Engineer: The target is nucleoside diphosphate kinase, an enzyme that transfers phosphate between nucleotides. The site spans helices and loops, and our binder is a 94-residue minibinder.

Target sequence: MEKTFLMVKPDGVQRNLIGEIVSRFEKKGFQLAGAKLMSIPTELAEQHYGEHKERPFFGELVEFITSGPVFAMVWQGENVISTARLMMGATNPKDALPGTIRGDFGVTVGKNIIHGSDSPESAVREIGLFFKETELVEYTKLVNEWIY

Starting binder: SNLFNEFYDFLLEKSIEFLREQAKKGNKYVSAEALSENFFDQTSRFEEENDYYDENEIEIIIDIMFYIFMKFKKEHGAYDAKLLAEFLQDIYNR

Computed backbone of the complex, before any changes:
């Protein structure tokens, strides 16, 4: 079953939105496979943004993602990558529909609350960067017979 | 993508132009709303002119630019148009 990486950014954590966000993905019927509150080490931030290492803005990008704690998560379910991005809403909160995370809670684009993987390839890479295999939990959700 | 660096440079350049124009008009300070509005007008313009709609790259550029704006505001207390334009020009020249 498909997995995605989601991360509540430093602004979302400071705004106390972790519980709300977790609740939305649980109620949608996705299975939580891993979650942790963490401060991203500089080395990990540099790996996450490694394709931008040669660019003049790299330092600011690393400073941004390490500026406060984040809540990292792995969710699984059918089409979870694309569905999670729909549930997040448009990148600019002024364009995000009501009912999406950014539409309901976002005000400015610089504080848009959440990150989600954009493809299966990105999801595998980001999960592998942020989570050890021992931090991911495999289990059978009994409620799946009522969802699928 | 091939256009990522062009997009970033375009948005820096257009932000600098906007701020210098505000200073010339006698507006010493720019609101966060005006700065954001100009940024997104220019984003839409670049997207349409170049048929460029990479959502991830757009998100990265937004995170960078608004972090830079936030750093400036923390240091200076407000968006002084002339000083912010100089700050962005220094970044552009790196």
């Amino acid at each position: 079953m498909e997995k995605t990486f989601l991360m509540v950014k430093p602004d979302g954590v400071q705004r106390n939105l972790i519980g709300e966000i977790v609740s939305r993905f649980e109620k949608k019927g996705f299975q939580l496979a891993g979650a942790k509150l963490m401060s991203i080490p500089t080395e990990l931030a540099e790996q996450h943004y490694g394709e931008h290492k040669e660019r003049p803005f790299f330092g600011e990008l690393v400073e941004f993602i390490t500026s406060g704690p984040v809540f990292a998560m792995v969710w699984q379910g059918e089409n979870v990558i694309s569905t999670a991005r729909l549930m997040m809403g448009a990148t600019n909160p002024k364009d995000a529909l009501p009912g999406t995370i950014r539409g309901d809670f976002g005000v400015t684009v610089g504080k848009n609350i959440i990150h989600g993987s954009d493809s299966p390839e990105s999801a595998v890479r980001e999960i592998g960067l942020f989570f050890k295999e021992t931090e991911l939990v495999e289990y059978t959700k009994l409620v799946n017979e009522w969802i699928y | 993508s091939n256009l990522f660096n062009e997009f970033y440079d375009f948005l820096l350049e257009k932000s600098i132009e906007f701020l210098r124009e505000q200073a010339k008009k006698g507006n010493k300070y720019v609101s966060a709303e005006a700065l954001s509005e100009n940024f997104f007008d220019q984003t839409s313009r670049f997207e349409e002119e170049n048929d460029y709609y990479d959502e991830n790259e757009i998100e990265i550029i937004i995170d960078i630019m608004f972090y830079i704006f936030m750093k400036f505001k923390k240091e200076h207390g407000a968006y002084d148009a002339k000083l912010l334009a100089e700050f962005l020009q220094d970044i552009y020249n790196r």

Analyst: All the structures and binding outcomes we discuss are computed; none is measured.

Engineer: Each trial mutates the parent sequence, meaning the best binder so far. Would swapping it for the Phe66Gly variant improve our hit?

Analyst: Yes, a predicted improvement, and it becomes the parent sequence. The starting binder cannot be placed reliably on the target, whereas Gly66, in helix 3, just grazes the target's Val109 and Gly110. The bulky ring may have obstructed the approach to that loop.

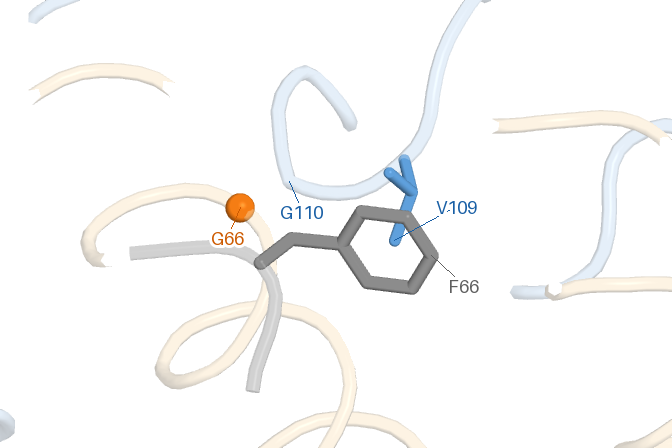
Phe66Gly near target Val109 and Gly110, with the old side chain gray, the new one orange and target residues blue. Dashes in these pictures mark polar contacts in a single prediction; some don't hold up in repeat predictions, and the text doesn't count them.

Engineer: Is Glu55Ser + Ile64Val an upgrade for binding?

Analyst: Yes, a predicted upgrade, and both carry forward. In helix 3, position 55 trades a hydrogen bond to target Thr91 for a light touch on Arg85, while Val64 rests against target Phe57 and Leu61 as isoleucine did. Binder Tyr8 and Arg94 now reach target Pro56, and binder Ile61 meets Phe57, suggesting a better seating. This trial cannot separate the two mutations.

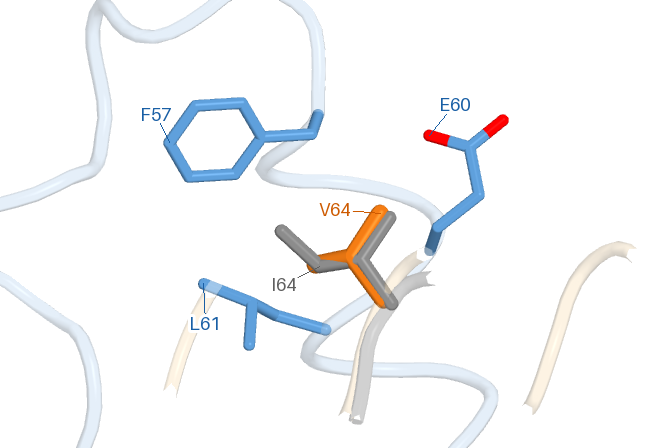
Ile64Val with target Phe57, Glu60 and Leu61.

Engineer: True or false: Glu33Tyr + Val64Tyr weakens the binder.

Analyst: True, it is predicted weaker, so both are dropped. Position 33, in helix 2, only brushes target Thr108 either way. Tyr64 keeps target Phe57 but exchanges Leu61 for Glu60, and binder Tyr8 leaves target Pro56. Lost hydrophobic packing may be the cost.

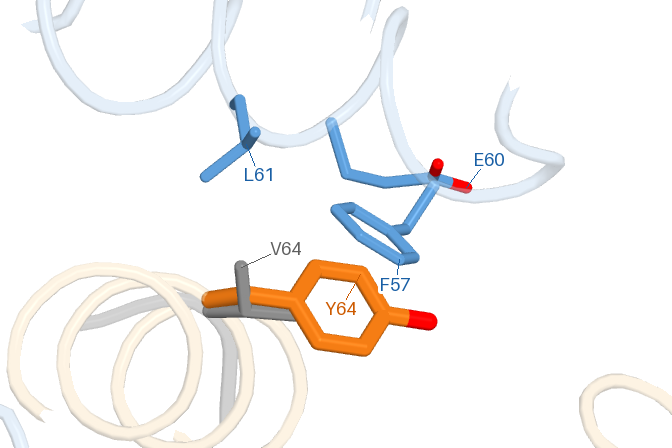
Val64Tyr with target Phe57, Glu60 and Leu61.

Engineer: Val64Trp: keep or toss, binding-wise?

Analyst: Either. Predicted binding is essentially unaffected, so valine stays. Tryptophan preserves the contacts with target Phe57 and Leu61 and adds a hydrogen bond to Glu60. A large ring apparently fits here, without net benefit.

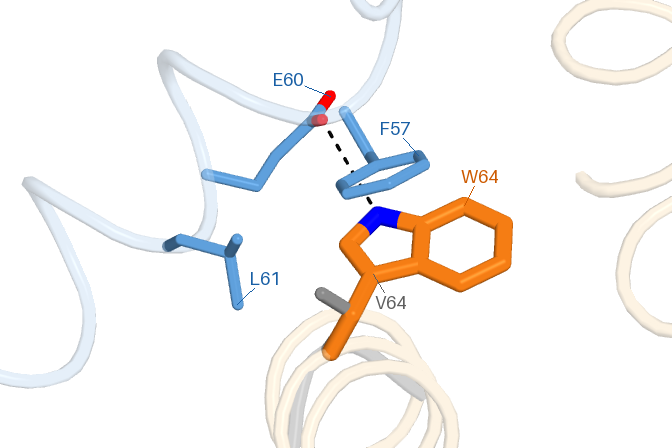
Val64Trp with target Phe57, Glu60 and Leu61.

Engineer: Suppose Asn56Leu + Tyr67Ile were present. Would this be a poorer binder?

Analyst: Yes, a far poorer one in the prediction. Both helix 3 mutations remove a hydrogen bond: Asn56's to target Asp118, and Tyr67's to target Glu63. The replacements still touch the target, but nonpolar side chains probably suit these acidic neighbours poorly. Neither can take the blame alone.

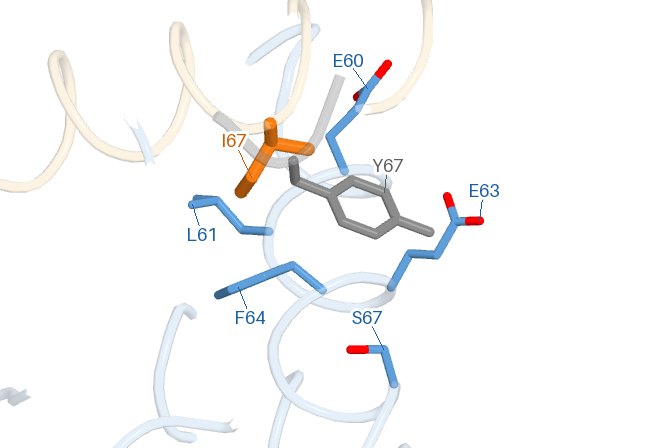
Tyr67Ile with target Glu60, Leu61, Glu63, Phe64 and Ser67.

Engineer: Would swapping the parent sequence for the Phe40Gln variant improve our hit?

Analyst: Yes, a computed improvement, and it carries forward. In helix 2, phenylalanine lay against target Asn92, Pro93 and Val109. Glutamine keeps the first two, reaches Lys94 and adds a backbone hydrogen bond with Asn92. A flexible amide may better match this partly polar stretch.

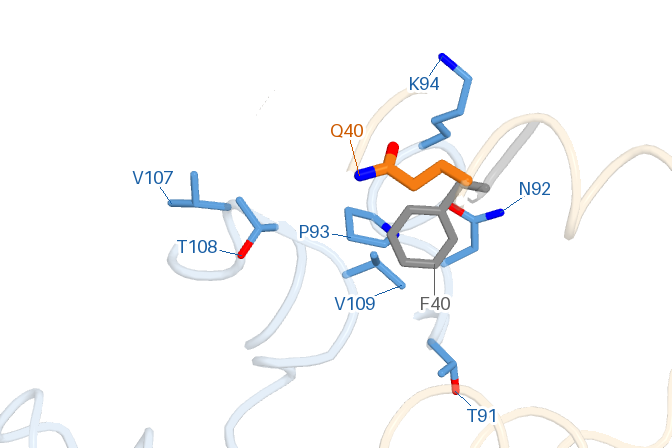
Phe40Gln with target Asn92, Pro93, Lys94 and Val109.

Engineer: Is Ser44Asn + Gly66Arg an upgrade?

Analyst: No, a predicted downgrade. Position 44, in helix 2, hydrogen-bonds to target Asn92 either way. Arg66 gains a salt bridge to target Asp11 and a hydrogen bond to Gly110's backbone, but binder Gln40 loses its bond to Asn92 and its contact with target Pro93. Renewed bulk at 66 may shift the binder, though Asn44 could contribute.

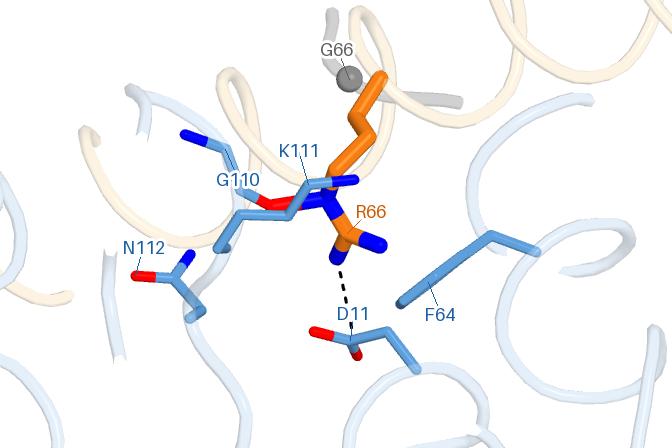
Gly66Arg with target Asp11, Gly110 and Lys111.

Engineer: True or false: Ser55Glu weakens the binder.

Analyst: False; modelled binding barely shifts, and serine stays. Its hydrogen bond to target Arg85 gives way to a glancing contact, while binder Asn56 picks up a bond to that arginine. Since this reversal is neutral, Ile64Val probably supplied the earlier paired gain.

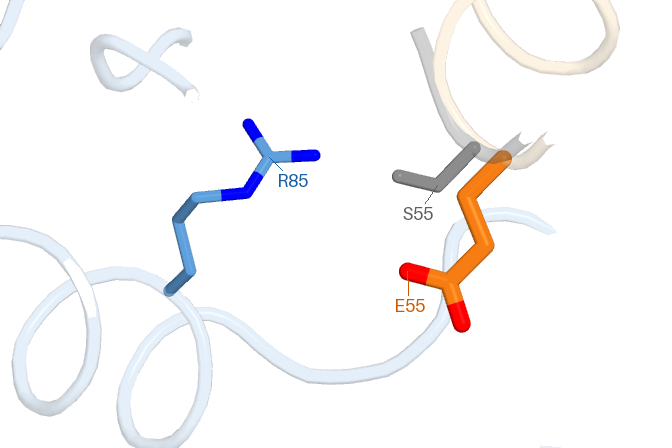
Ser55Glu with target Arg85.

Engineer: Ile60Gln + Ile68Tyr: keep or toss?

Analyst: Toss; predicted binding worsens. Ile60, in helix 3, nestles among target His52, Phe57 and Leu61. Glutamine hydrogen-bonds to His52 and touches target Tyr49, but abandons the two hydrophobic partners. Position 68 meets target Glu60 either way, so I suspect position 60, although it isn't isolated.

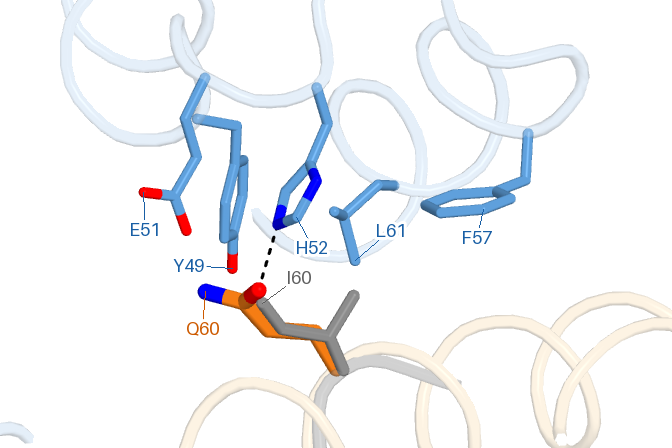
Ile60Gln with target Tyr49, His52, Phe57 and Leu61.

Engineer: Suppose Tyr67Asn were present. Would binding be poorer?

Analyst: Yes, it is expected to be poorer. Tyrosine lies across target Glu60, Glu63 and Phe64, hydrogen-bonding to Glu63. Asparagine bonds to both glutamates and still touches Phe64, but binder Arg94 loses its salt bridge to Glu60. Extra hydrogen bonds apparently cannot replace the ring's broad surface.

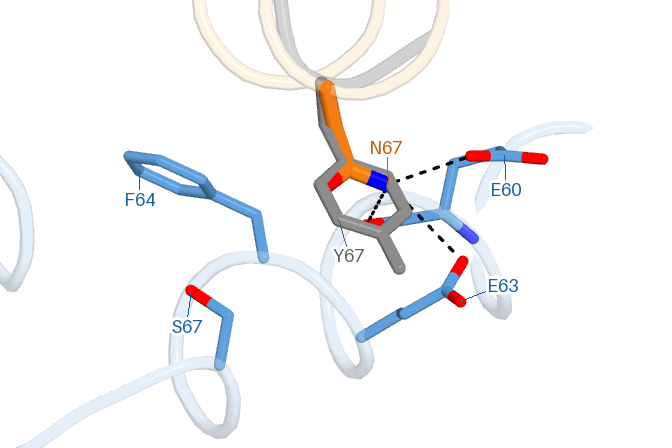
Tyr67Asn with target Glu60, Glu63, Phe64 and Ser67.

Engineer: Would swapping in Tyr67Met improve our hit?

Analyst: No, a large predicted setback. Methionine touches target Glu63 and Phe64 but gives up the Glu60 contact and the hydrogen bond. Together with asparagine's milder loss, this suggests the position needs both packing and a hydrogen-bond donor.

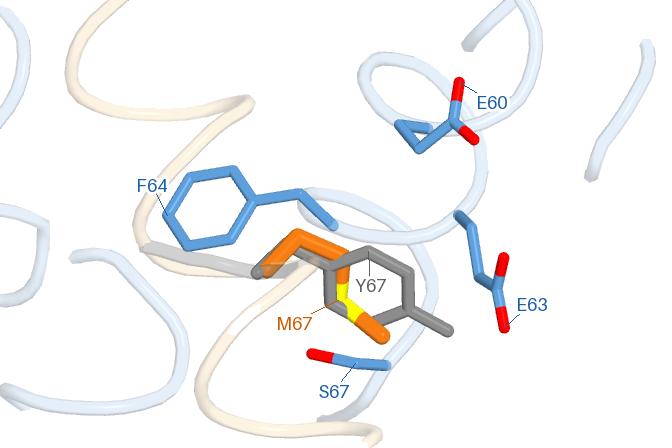
Tyr67Met with target Glu60, Glu63, Phe64 and Ser67.

Engineer: Is Asn5Asp an upgrade?

Analyst: No, a sideways move in predicted binding, so asparagine stays. In helix 1, its hydrogen bond to target Arg55 becomes a salt bridge. The cost of pulling charged groups out of water may offset their attraction.

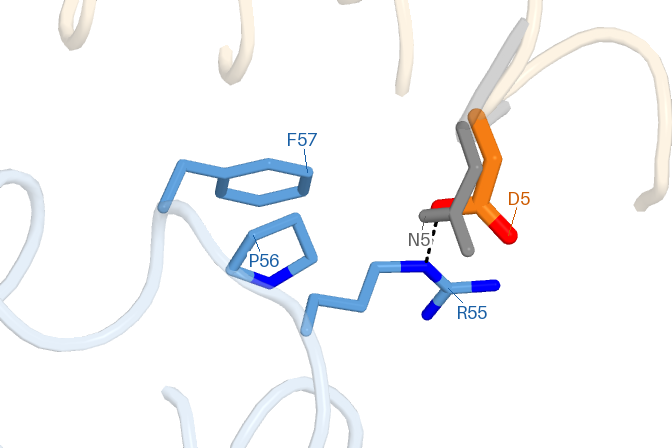
Asn5Asp with target Arg55, Pro56 and Phe57.

Engineer: True or false: Phe39His weakens the binder.

Analyst: True, it is predicted to be far weaker. Both rings reach from helix 2 to target Val109, but with histidine, binder Gln40, Ile60 and Ile62 lose contact with target Pro93, Phe57 and Thr91, respectively. The larger, more hydrophobic phenylalanine may brace helices 2 and 3 against the site.

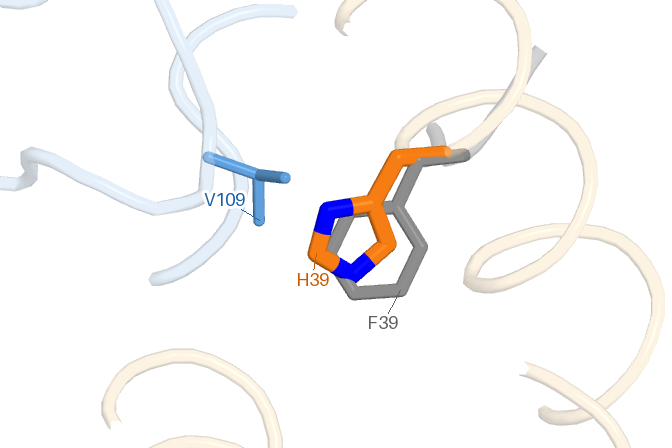
Phe39His with target Val109.

Engineer: Asp9Tyr: keep or toss?

Analyst: Keep; computed binding improves, giving a new parent sequence. Aspartate, in helix 1, has no lasting target contact, whereas tyrosine settles against target Pro56. Aromatic faces pair well with proline rings, which plausibly explains the gain. Binder Gln40 also picks up target Val109.

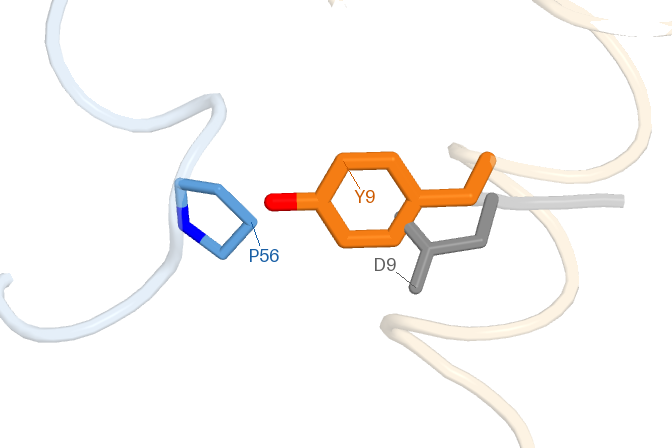
Asp9Tyr with target Pro56.

Engineer: Suppose Ile61Trp were present. Would this be a poorer binder?

Analyst: Yes, it is modelled as far poorer. Either side chain reaches target Phe57 from helix 3, but with tryptophan, binder Asn5 and Tyr9 lose target Pro56. The large ring may push helix 1 away.

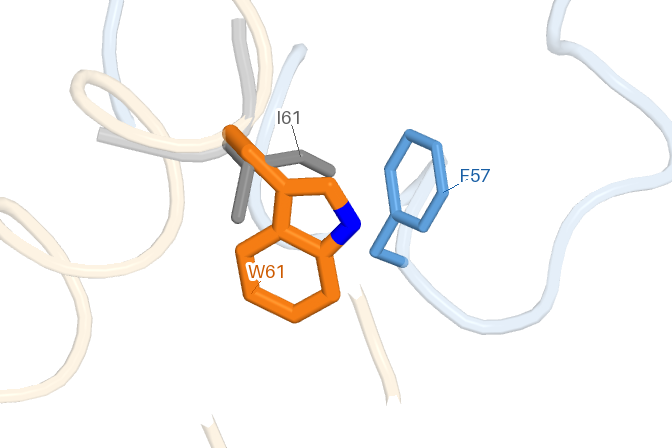
Ile61Trp with target Phe57.

Engineer: Would swapping in Glu47Lys improve our hit?

Analyst: No, the prediction is a lateral change, and glutamate stays. It sits in helix 2 near the similarly charged target Asp95. Lysine removes that mismatch but hardly reaches the aspartate, so the pairing seems peripheral.

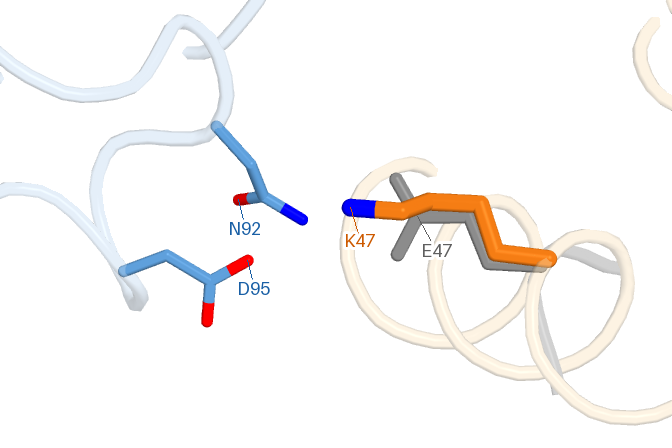
Glu47Lys with target Asn92 and Asp95.

Engineer: Is Asn56Asp an upgrade?

Analyst: No, a computed sideways move, so it isn't adopted. Asparagine's hydrogen bond to target Asp118 gives way to two neighbouring negative charges, while a salt bridge forms with target Arg85. Those effects may cancel.

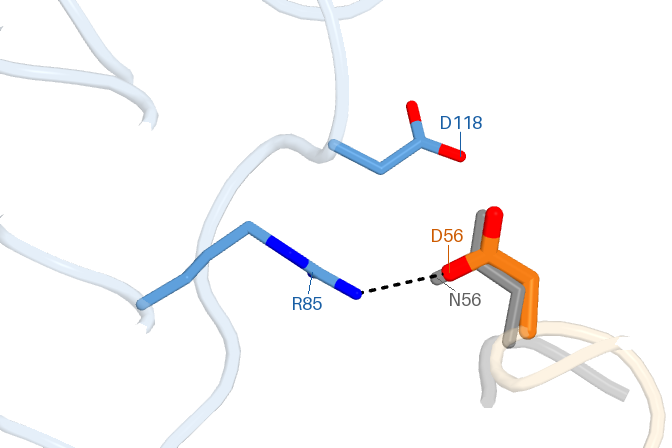
Asn56Asp with target Arg85 and Asp118.

Engineer: True or false: Asp41Leu + Glu59Leu weakens the binder.

Analyst: True, predicted binding weakens. Position 41, in helix 2, loses its salt bridge to target Lys94 and finds no steady replacement. Position 59, in helix 3, still touches target Thr91 but loses its hydrogen bond there and its salt bridge to Arg102. The missing charge pairs probably matter, though their shares are unknown.

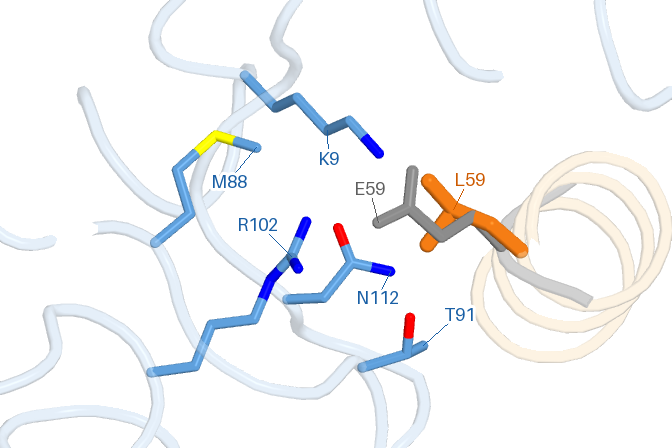
Glu59Leu with target Lys9, Met88, Thr91, Arg102 and Asn112.

Engineer: Which design comes out best overall?

Analyst: The one carrying Asp9Tyr + Phe40Gln + Glu55Ser + Ile64Val + Phe66Gly. It is predicted to bind far better than the start, with a confidently modelled interface.

Final binder: SNLFNEFYYFLLEKSIEFLREQAKKGNKYVSAEALSENFQDQTSRFEEENDYYDSNEIEIIIDVMGYIFMKFKKEHGAYDAKLLAEFLQDIYNR

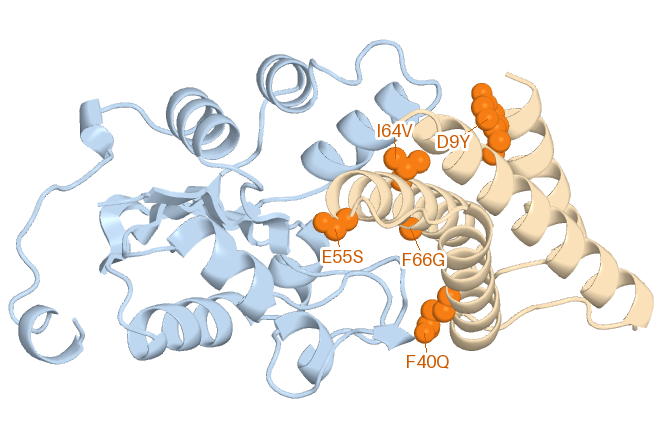
The final complex, with the target pale blue, the binder pale orange and side chains that differ from the start as orange spheres.

Engineer: What does this target want from a binder?

Analyst: The predictions favor a hydrophobic centre, with binder Ile60, Ile61 and Val64 around target Phe57, and aromatic Tyr8 and Tyr9 against target Pro56. Position 64 also tolerates tryptophan. Near target Val109 and Gly110, they favor phenylalanine at binder position 39 and tiny glycine at 66.

Around that centre, they favor matched polar chemistry. Binder Tyr67 offers a ring and a hydrogen-bond donor to target Glu63, and binder Gln40 suits the stretch around target Asn92. Acidic side chains at 41 and 59, tested only together, pair with target Lys94 and Arg102.

They disfavor histidine at 39, tryptophan at 61 and every replacement tried for Tyr67. With less certainty, they also disfavor bulk at 66 and a polar side chain at 60. The charge changes tried at binder positions 5, 47, 55 and 56 make little predicted difference, so a new salt bridge counts for less here than preserving the fit of all three helices.